The starting design was a 126-residue nanobody set against a bacterial peptidyl-prolyl cis-trans isomerase, which it engaged mainly through its CDR3 loop. None of these binders was made or assayed; structures and outcomes alike were computed.

Target sequence: MVVPTTPAPTSMEVADLIKGTGTVLKTGDKFTAQYVLADYASHNDLQSSWSQGGFSATLSTGNLIAGWVKGLPGMKVGGRRELIIPPSLAYGAAGQSGIPGNDTLVFIVDLLKIG

Starting nanobody: EVQLQASGGGLVQAGGSLRLSCAASGRTGSIKAMAWFRQAPGKEREFVTAIRWHTGSTSYTDSVKGRFTISRDNAKNTVYLEMNSLKPEDTAVYYCATPKFILFISTEEEENYGYWGQGTQVTVSS

Folding the sequences together gives this model.
């Protein structure tokens, strides 16, 4: 995964790396995706869903980190989207297992299926 | 890869108590939460309780609040479920589980859990 070398942004950045052609993802949808997660500052890969047969979830507030709930709607099946998520939309000052506090995260998300 | 071993089930009379344990092994450094689910005969598996690893914060389904207590021992990578004032309705196979993916912040959704123990039977007789 390629992580930008510029200073971490203060707000979430979203970019479609590959535009999908299928159904459009909306908030509240159940979906299946693959993702890779890296730390923005260190460029280290932290986690990946590849090899697990896909990551399936409901795209809703309270279920997933806020950056995903805000950043994925509008994505089409078959697409690949980059999210650069500030800590306020991820794990905040507290962090999480394996994620330091106040950490900016980079996700690459492939949307495989809706429903 | 995390392996979970649940134990401590058994037969108990209504009003009695049991303590379940769930020990984690393997790649345990990524554990962020542990939960108990249960499946009664002929019913779907349902959430019982969870504890977040780094904060110790807990949640409980309404039917067990005040009767069940989840706790953790981080040094042993183990969670415990103290079940008091047991009722026949608590009869089920109890499963412990841990999430596979860091993205989930809800601890109550079964779909969020990717590693599961084999379960331990709890039977409460009247």

Numbering runs sequentially along each chain, with no antibody scheme. In CDR3, Phe101, Ile102, Leu103, Phe104 and Ile105 covered a largely hydrophobic target surface that included Tyr35, Phe55, Leu64, Ile65, Trp68 and Tyr91. The loop's backbone hydrogen-bonded to target Gly62, Asn63, Ile65 and Tyr91, while CDR1 met the target loop bearing Gln96 and Ser97. Each step altered the baseline, meaning the best nanobody so far.

The first step combined Lys32Tyr, Ile105Thr and Ser106Asn, and it outperformed the start in silico. Tyr32 in CDR1 lay against target Gln96, as the lysine had. Thr105 stayed against target Leu64 and Ile65 and added hydrogen bonds to the backbone of Gly62 and Asn63, whereas Asn106 lost the serine's backbone bond to target Gly62. No single substitution could be credited, and all three entered the baseline.

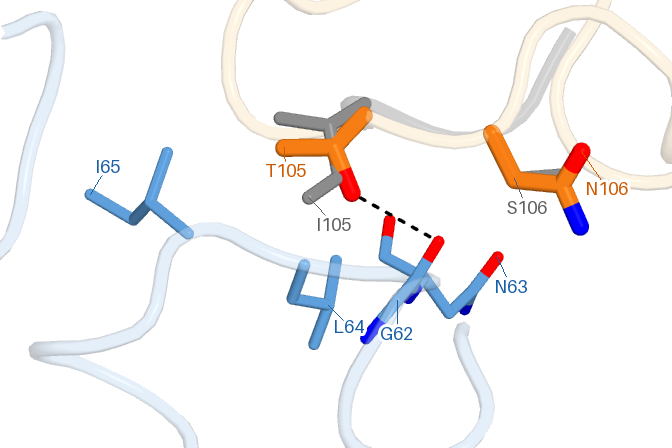
Ile105Thr and Ser106Asn beside target Gly62 to Ile65, with old side chains gray, new ones orange and target residues blue. Here and below, any dashes link polar atoms that lie close in one sampled model; the text goes by what most predictions agree on, which may be fewer bonds.

Phe101Leu, in CDR3, was predicted to destabilize the complex. Leucine still reached target Tyr35, Ser49 and Phe55, but it and the binder's Lys100 both lost touch with target Gln52. New contacts elsewhere did not compensate, suggesting that the aromatic ring fitted this site better.

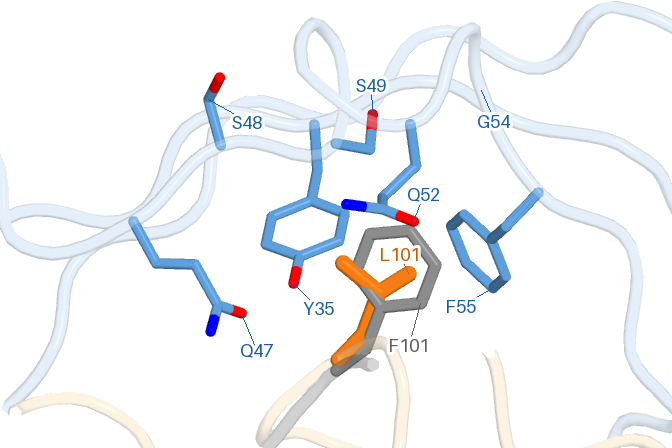
Phe101Leu among target Tyr35, Ser49, Gln52 and Phe55.

With Leu103Phe, the design underperformed the baseline in silico by a wide margin. Leucine had nestled among target Tyr35, Phe55, Ile65, Trp68 and Phe107. The variant could not be placed reliably on the target, so its contacts were unknown, although the pocket may have been too tight for a rigid ring.

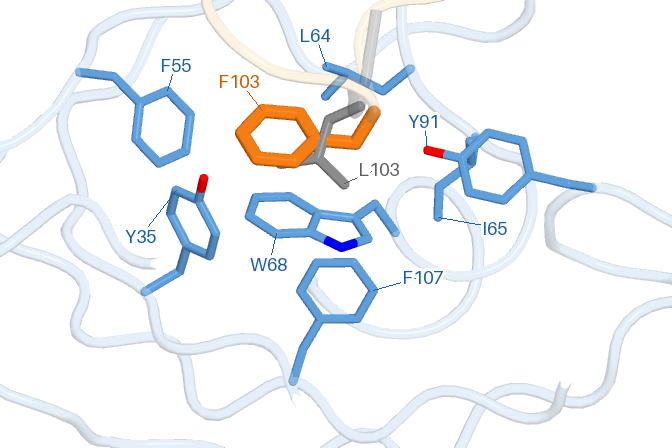
Leu103Phe with target Tyr35, Phe55, Ile65, Trp68 and Phe107.

Lys100Tyr left predicted stability about where it was. Like lysine, tyrosine touched and hydrogen-bonded to target Gln52. Its backbone gained a bond to target Gln47, but the binder's Tyr115 lost one to Gln52, perhaps an even trade. Lys100 stayed.

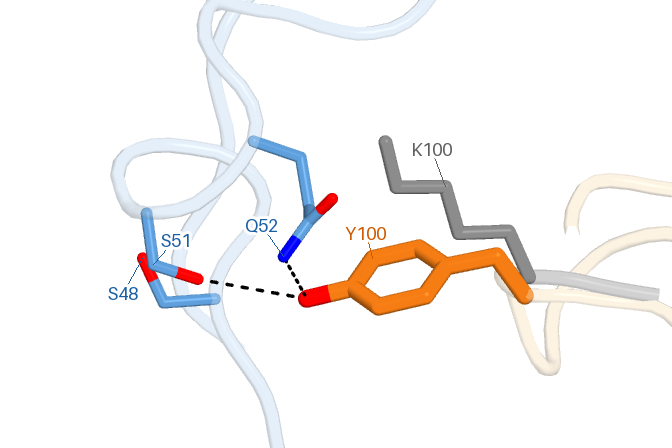
Lys100Tyr near target Ser48, Ser51 and Gln52.

Next came Thr105Asp, which underperformed in silico. Aspartate kept the backbone pairing with target Asn63 but gave up threonine's other hydrogen bonds and its contact with target Leu64 and Ile65. A carboxylate cannot donate to backbone carbonyls and is costly to bury, which probably made it a poor match here.

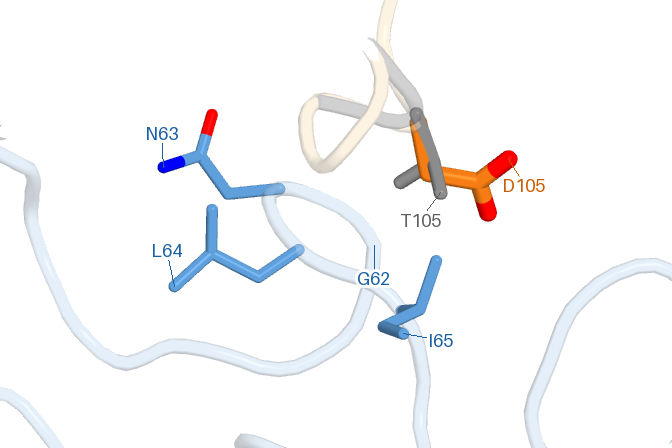
Thr105Asp alongside target Gly62 to Ile65.

In CDR2, His54Gln made no appreciable difference to the prediction. Histidine had only grazed target Gln96; glutamine rested against it and hydrogen-bonded to the backbone of target Ala94. The added contacts brought no evident benefit, and the substitution was not kept.

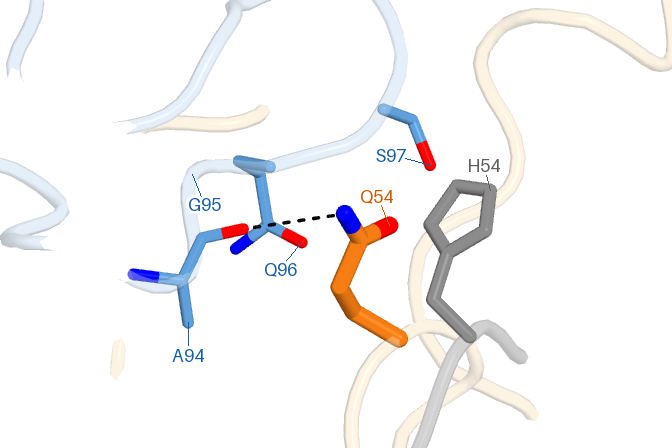
His54Gln beside target Ala94 to Ser97.

Together, Tyr32Arg, Lys100Arg and Phe104Tyr were predicted to destabilize the complex. Arg32 kept target Gln96 and added contact and a hydrogen bond with Ser97. Arg100 still bonded to the backbone of target Gln52 but no longer lay against that residue. Tyr104 exchanged contact with target Ala57 for a bond to the Ser56 backbone. Lost packing may have outweighed the polar gains, but the effects could not be separated.

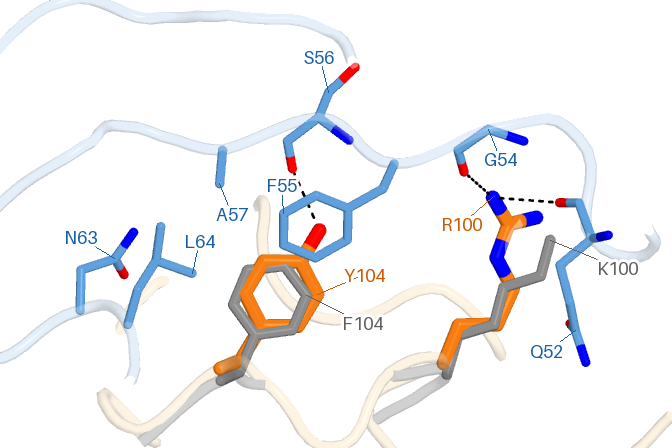
Phe104Tyr and Lys100Arg with target Gln52, Phe55, Ser56, Ala57 and Leu64.

Tyr32Ser far outperformed the baseline in silico and was carried forward. Where tyrosine had leaned on target Gln96, serine only brushed Gln96 and Ser97, and the binder's His54 now settled against target Gly95 and Gln96. Removing bulk from CDR1 plausibly let this target loop sit closer to CDR2.

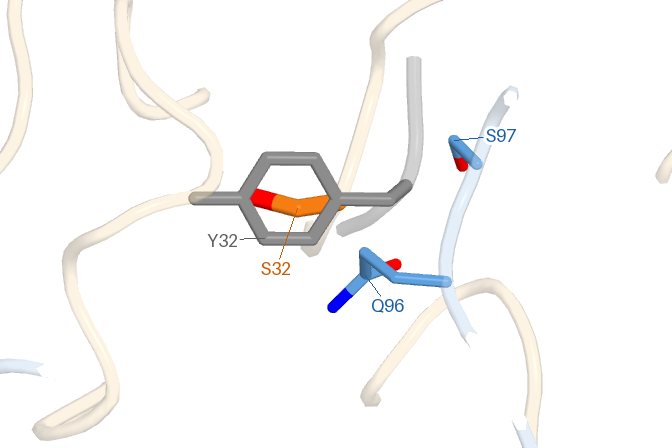
Tyr32Ser next to target Gln96 and Ser97.

On this baseline, Phe104Met was predicted to destabilize the complex severely. Methionine met the same target residues as phenylalanine, Phe55, Ala57 and Leu64, and the binder's Leu103 even gained contacts. The contacts therefore did not explain the loss; possibly a flexible chain could not replace a flat, rigid ring.

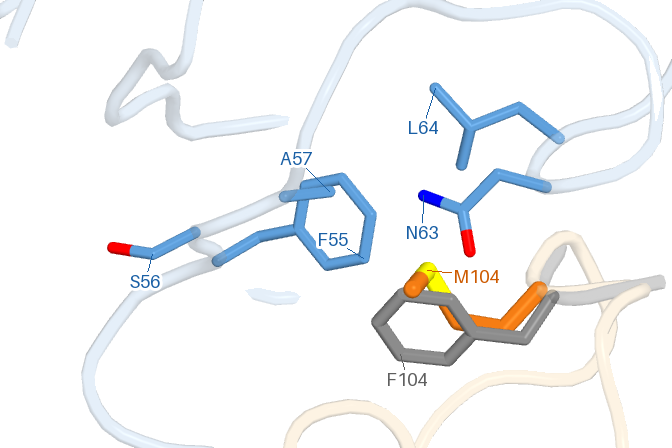
Phe104Met with target Phe55, Ala57 and Leu64.

Thr105Ile, a return to the starting residue, ran level with the baseline in silico. Isoleucine lost the hydroxyl's hydrogen bonds but lay along target Gly62 to Ile65 and preserved the backbone pairing with Asn63. Either beta-branched side chain apparently served, and Thr105 remained.

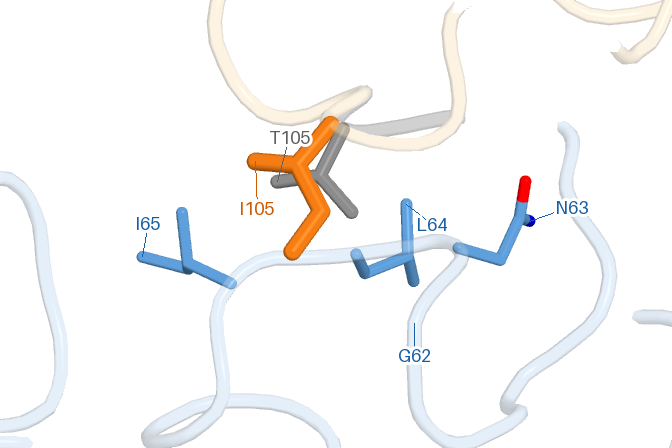
Thr105Ile beside target Gly62 to Ile65.

The Phe104Asn variant underperformed heavily in silico. Asparagine retained contact with target Phe55 but lost Ala57 and Leu64. A short polar amide seemed ill suited to this nonpolar patch, and together with the methionine result it pointed to a need for the phenyl ring.

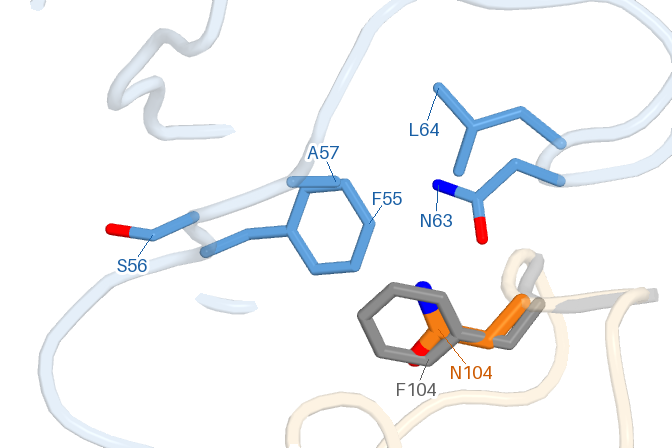
Phe104Asn near target Phe55, Ala57 and Leu64.

His54Gly was predicted to destabilize the complex. In this baseline, histidine rested on target Ala94, Gly95 and Gln96, whereas glycine offered only a backbone hydrogen bond to Gln96. Removing the side chain likely cost packing and may also have loosened CDR2.

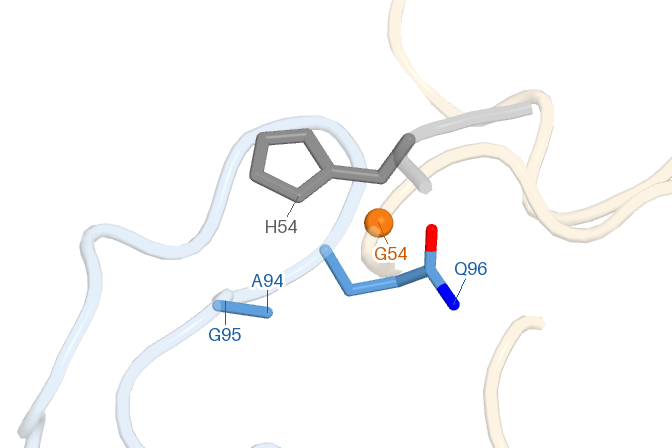
His54Gly with target Ala94, Gly95 and Gln96.

Phe101Met underperformed in silico. Methionine reached the same target residues as the ring, Tyr35, Ser49, Gln52 and Phe55. Elsewhere in the binder, Asn106 gained contact with target Asn63 and Tyr115 lost its bond to target Gln52. As with leucine, a nonaromatic replacement disturbed interactions around Gln52, suggesting that phenylalanine helped organize this edge.

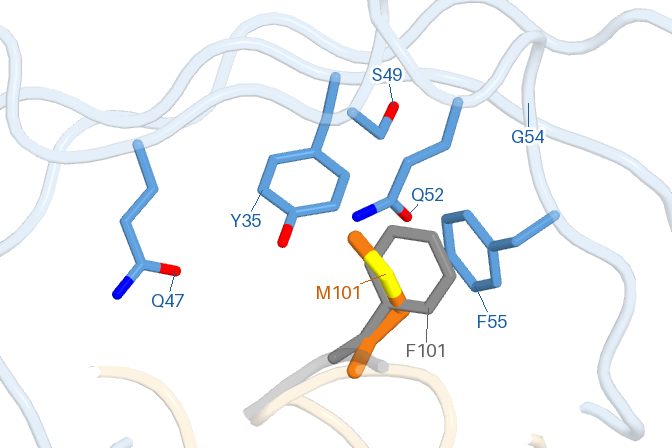
Phe101Met among target Tyr35, Ser49, Gln52 and Phe55.

For Asn112Asp, further along CDR3, the prediction was a destabilized complex. Asparagine had hydrogen-bonded to target Asn63, which aspartate scarcely reached. The two are similar in size, so the missing amide donor or the new charge was the likely cause.

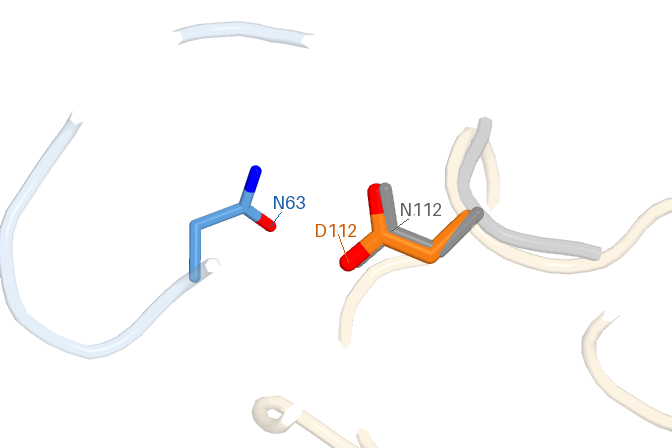
Asn112Asp beside target Asn63.

A step combining Ile31Tyr, Leu103Thr and Thr105Phe greatly underperformed in silico. Tyr31 lost the backbone bond to target Ser97. Thr103 remained in the aromatic pocket but no longer packed against target Ile65, and Phe105 lost both Ile65 and threonine's side-chain hydrogen bonds. A hydroxyl in the hydrophobic pocket was a plausible liability, though this step did not isolate it.

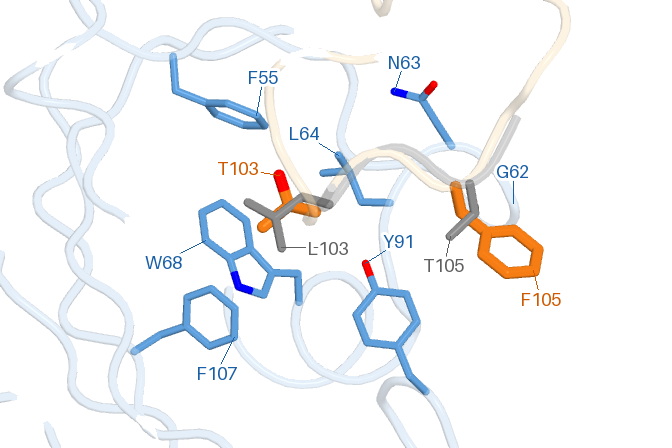
Leu103Thr and Thr105Phe with target Phe55, Gly62, Asn63, Leu64, Trp68 and Phe107.

His54Val was predicted to stabilize the complex and joined the baseline. Valine touched only target Gln96, where histidine had spanned Ala94 to Gln96, so the extent of contact did not explain the gain. A compact, branched side chain may have fitted more snugly or steadied CDR2, consistent with glycine's loss and glutamine's lack of effect.

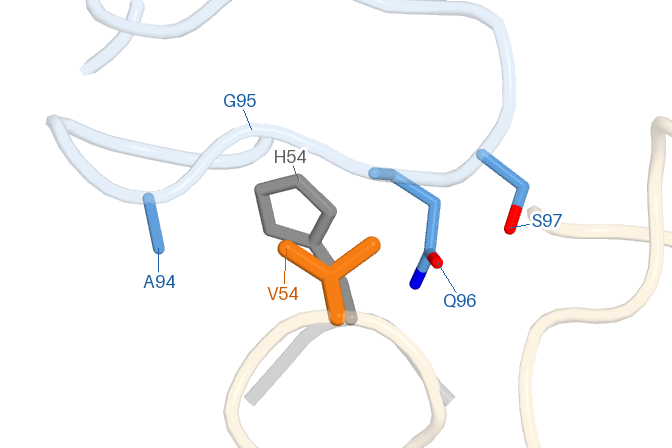
His54Val alongside target Ala94 to Ser97.

Gly29Leu, in CDR1, was neutral in silico and was not retained. Leucine, like glycine, made only glancing contact with target Ser97 and Gly98, apparently leaving its nonpolar surface little to cover.

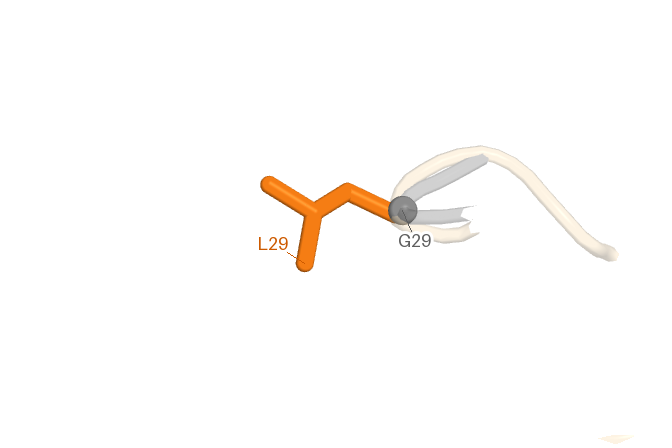
Gly29Leu, with no target residue close enough to be drawn.

Gly29Phe left predicted stability essentially unchanged, so glycine stayed. Even the larger ring hardly reached target Ser97 and Gly98, suggesting that this position lay outside the working interface.

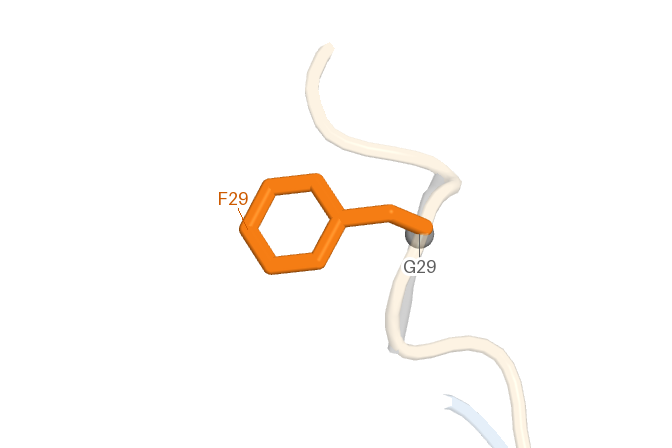
Gly29Phe, without any target residue near enough to show.

The best design overall was the one produced by His54Val. It differed from the start by Lys32Ser, His54Val, Ile105Thr and Ser106Asn, far outperformed it in silico, and had a confidently modelled interface.

Final nanobody: EVQLQASGGGLVQAGGSLRLSCAASGRTGSISAMAWFRQAPGKEREFVTAIRWVTGSTSYTDSVKGRFTISRDNAKNTVYLEMNSLKPEDTAVYYCATPKFILFTNTEEEENYGYWGQGTQVTVSS

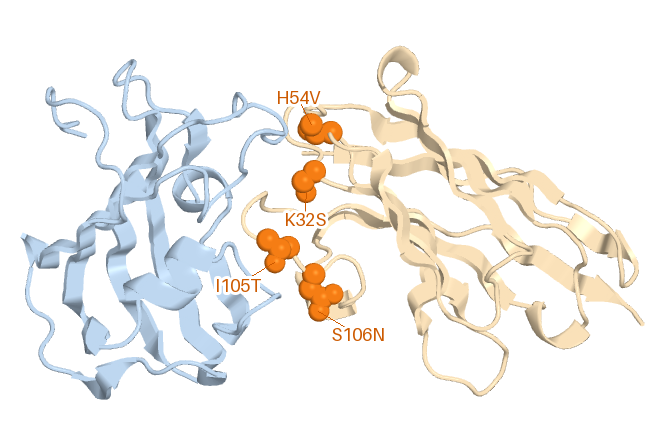
The whole final complex, with the target pale blue, the binder pale orange and side chains that differ from the start as orange spheres.

Against this target, the predictions favored a hydrophobic CDR3 secured by backbone hydrogen bonds. Its core was phenylalanine at 101 and 104, both against target Phe55, and leucine at 103 in the pocket lined by target Tyr35, Trp68 and Phe107. The binder's Ile102 lay against target Tyr91 but was never varied. At the rim, they favored threonine or isoleucine at binder position 105, a neutral amide at 112 facing target Asn63, and a small serine at 32 with a compact valine at 54 beside target Gln96. They disfavored nonaromatic replacements at 101 or 104, phenylalanine at 103, aspartate at 105 or 112, and glycine at 54, while added bulk at 29 brought no predicted benefit.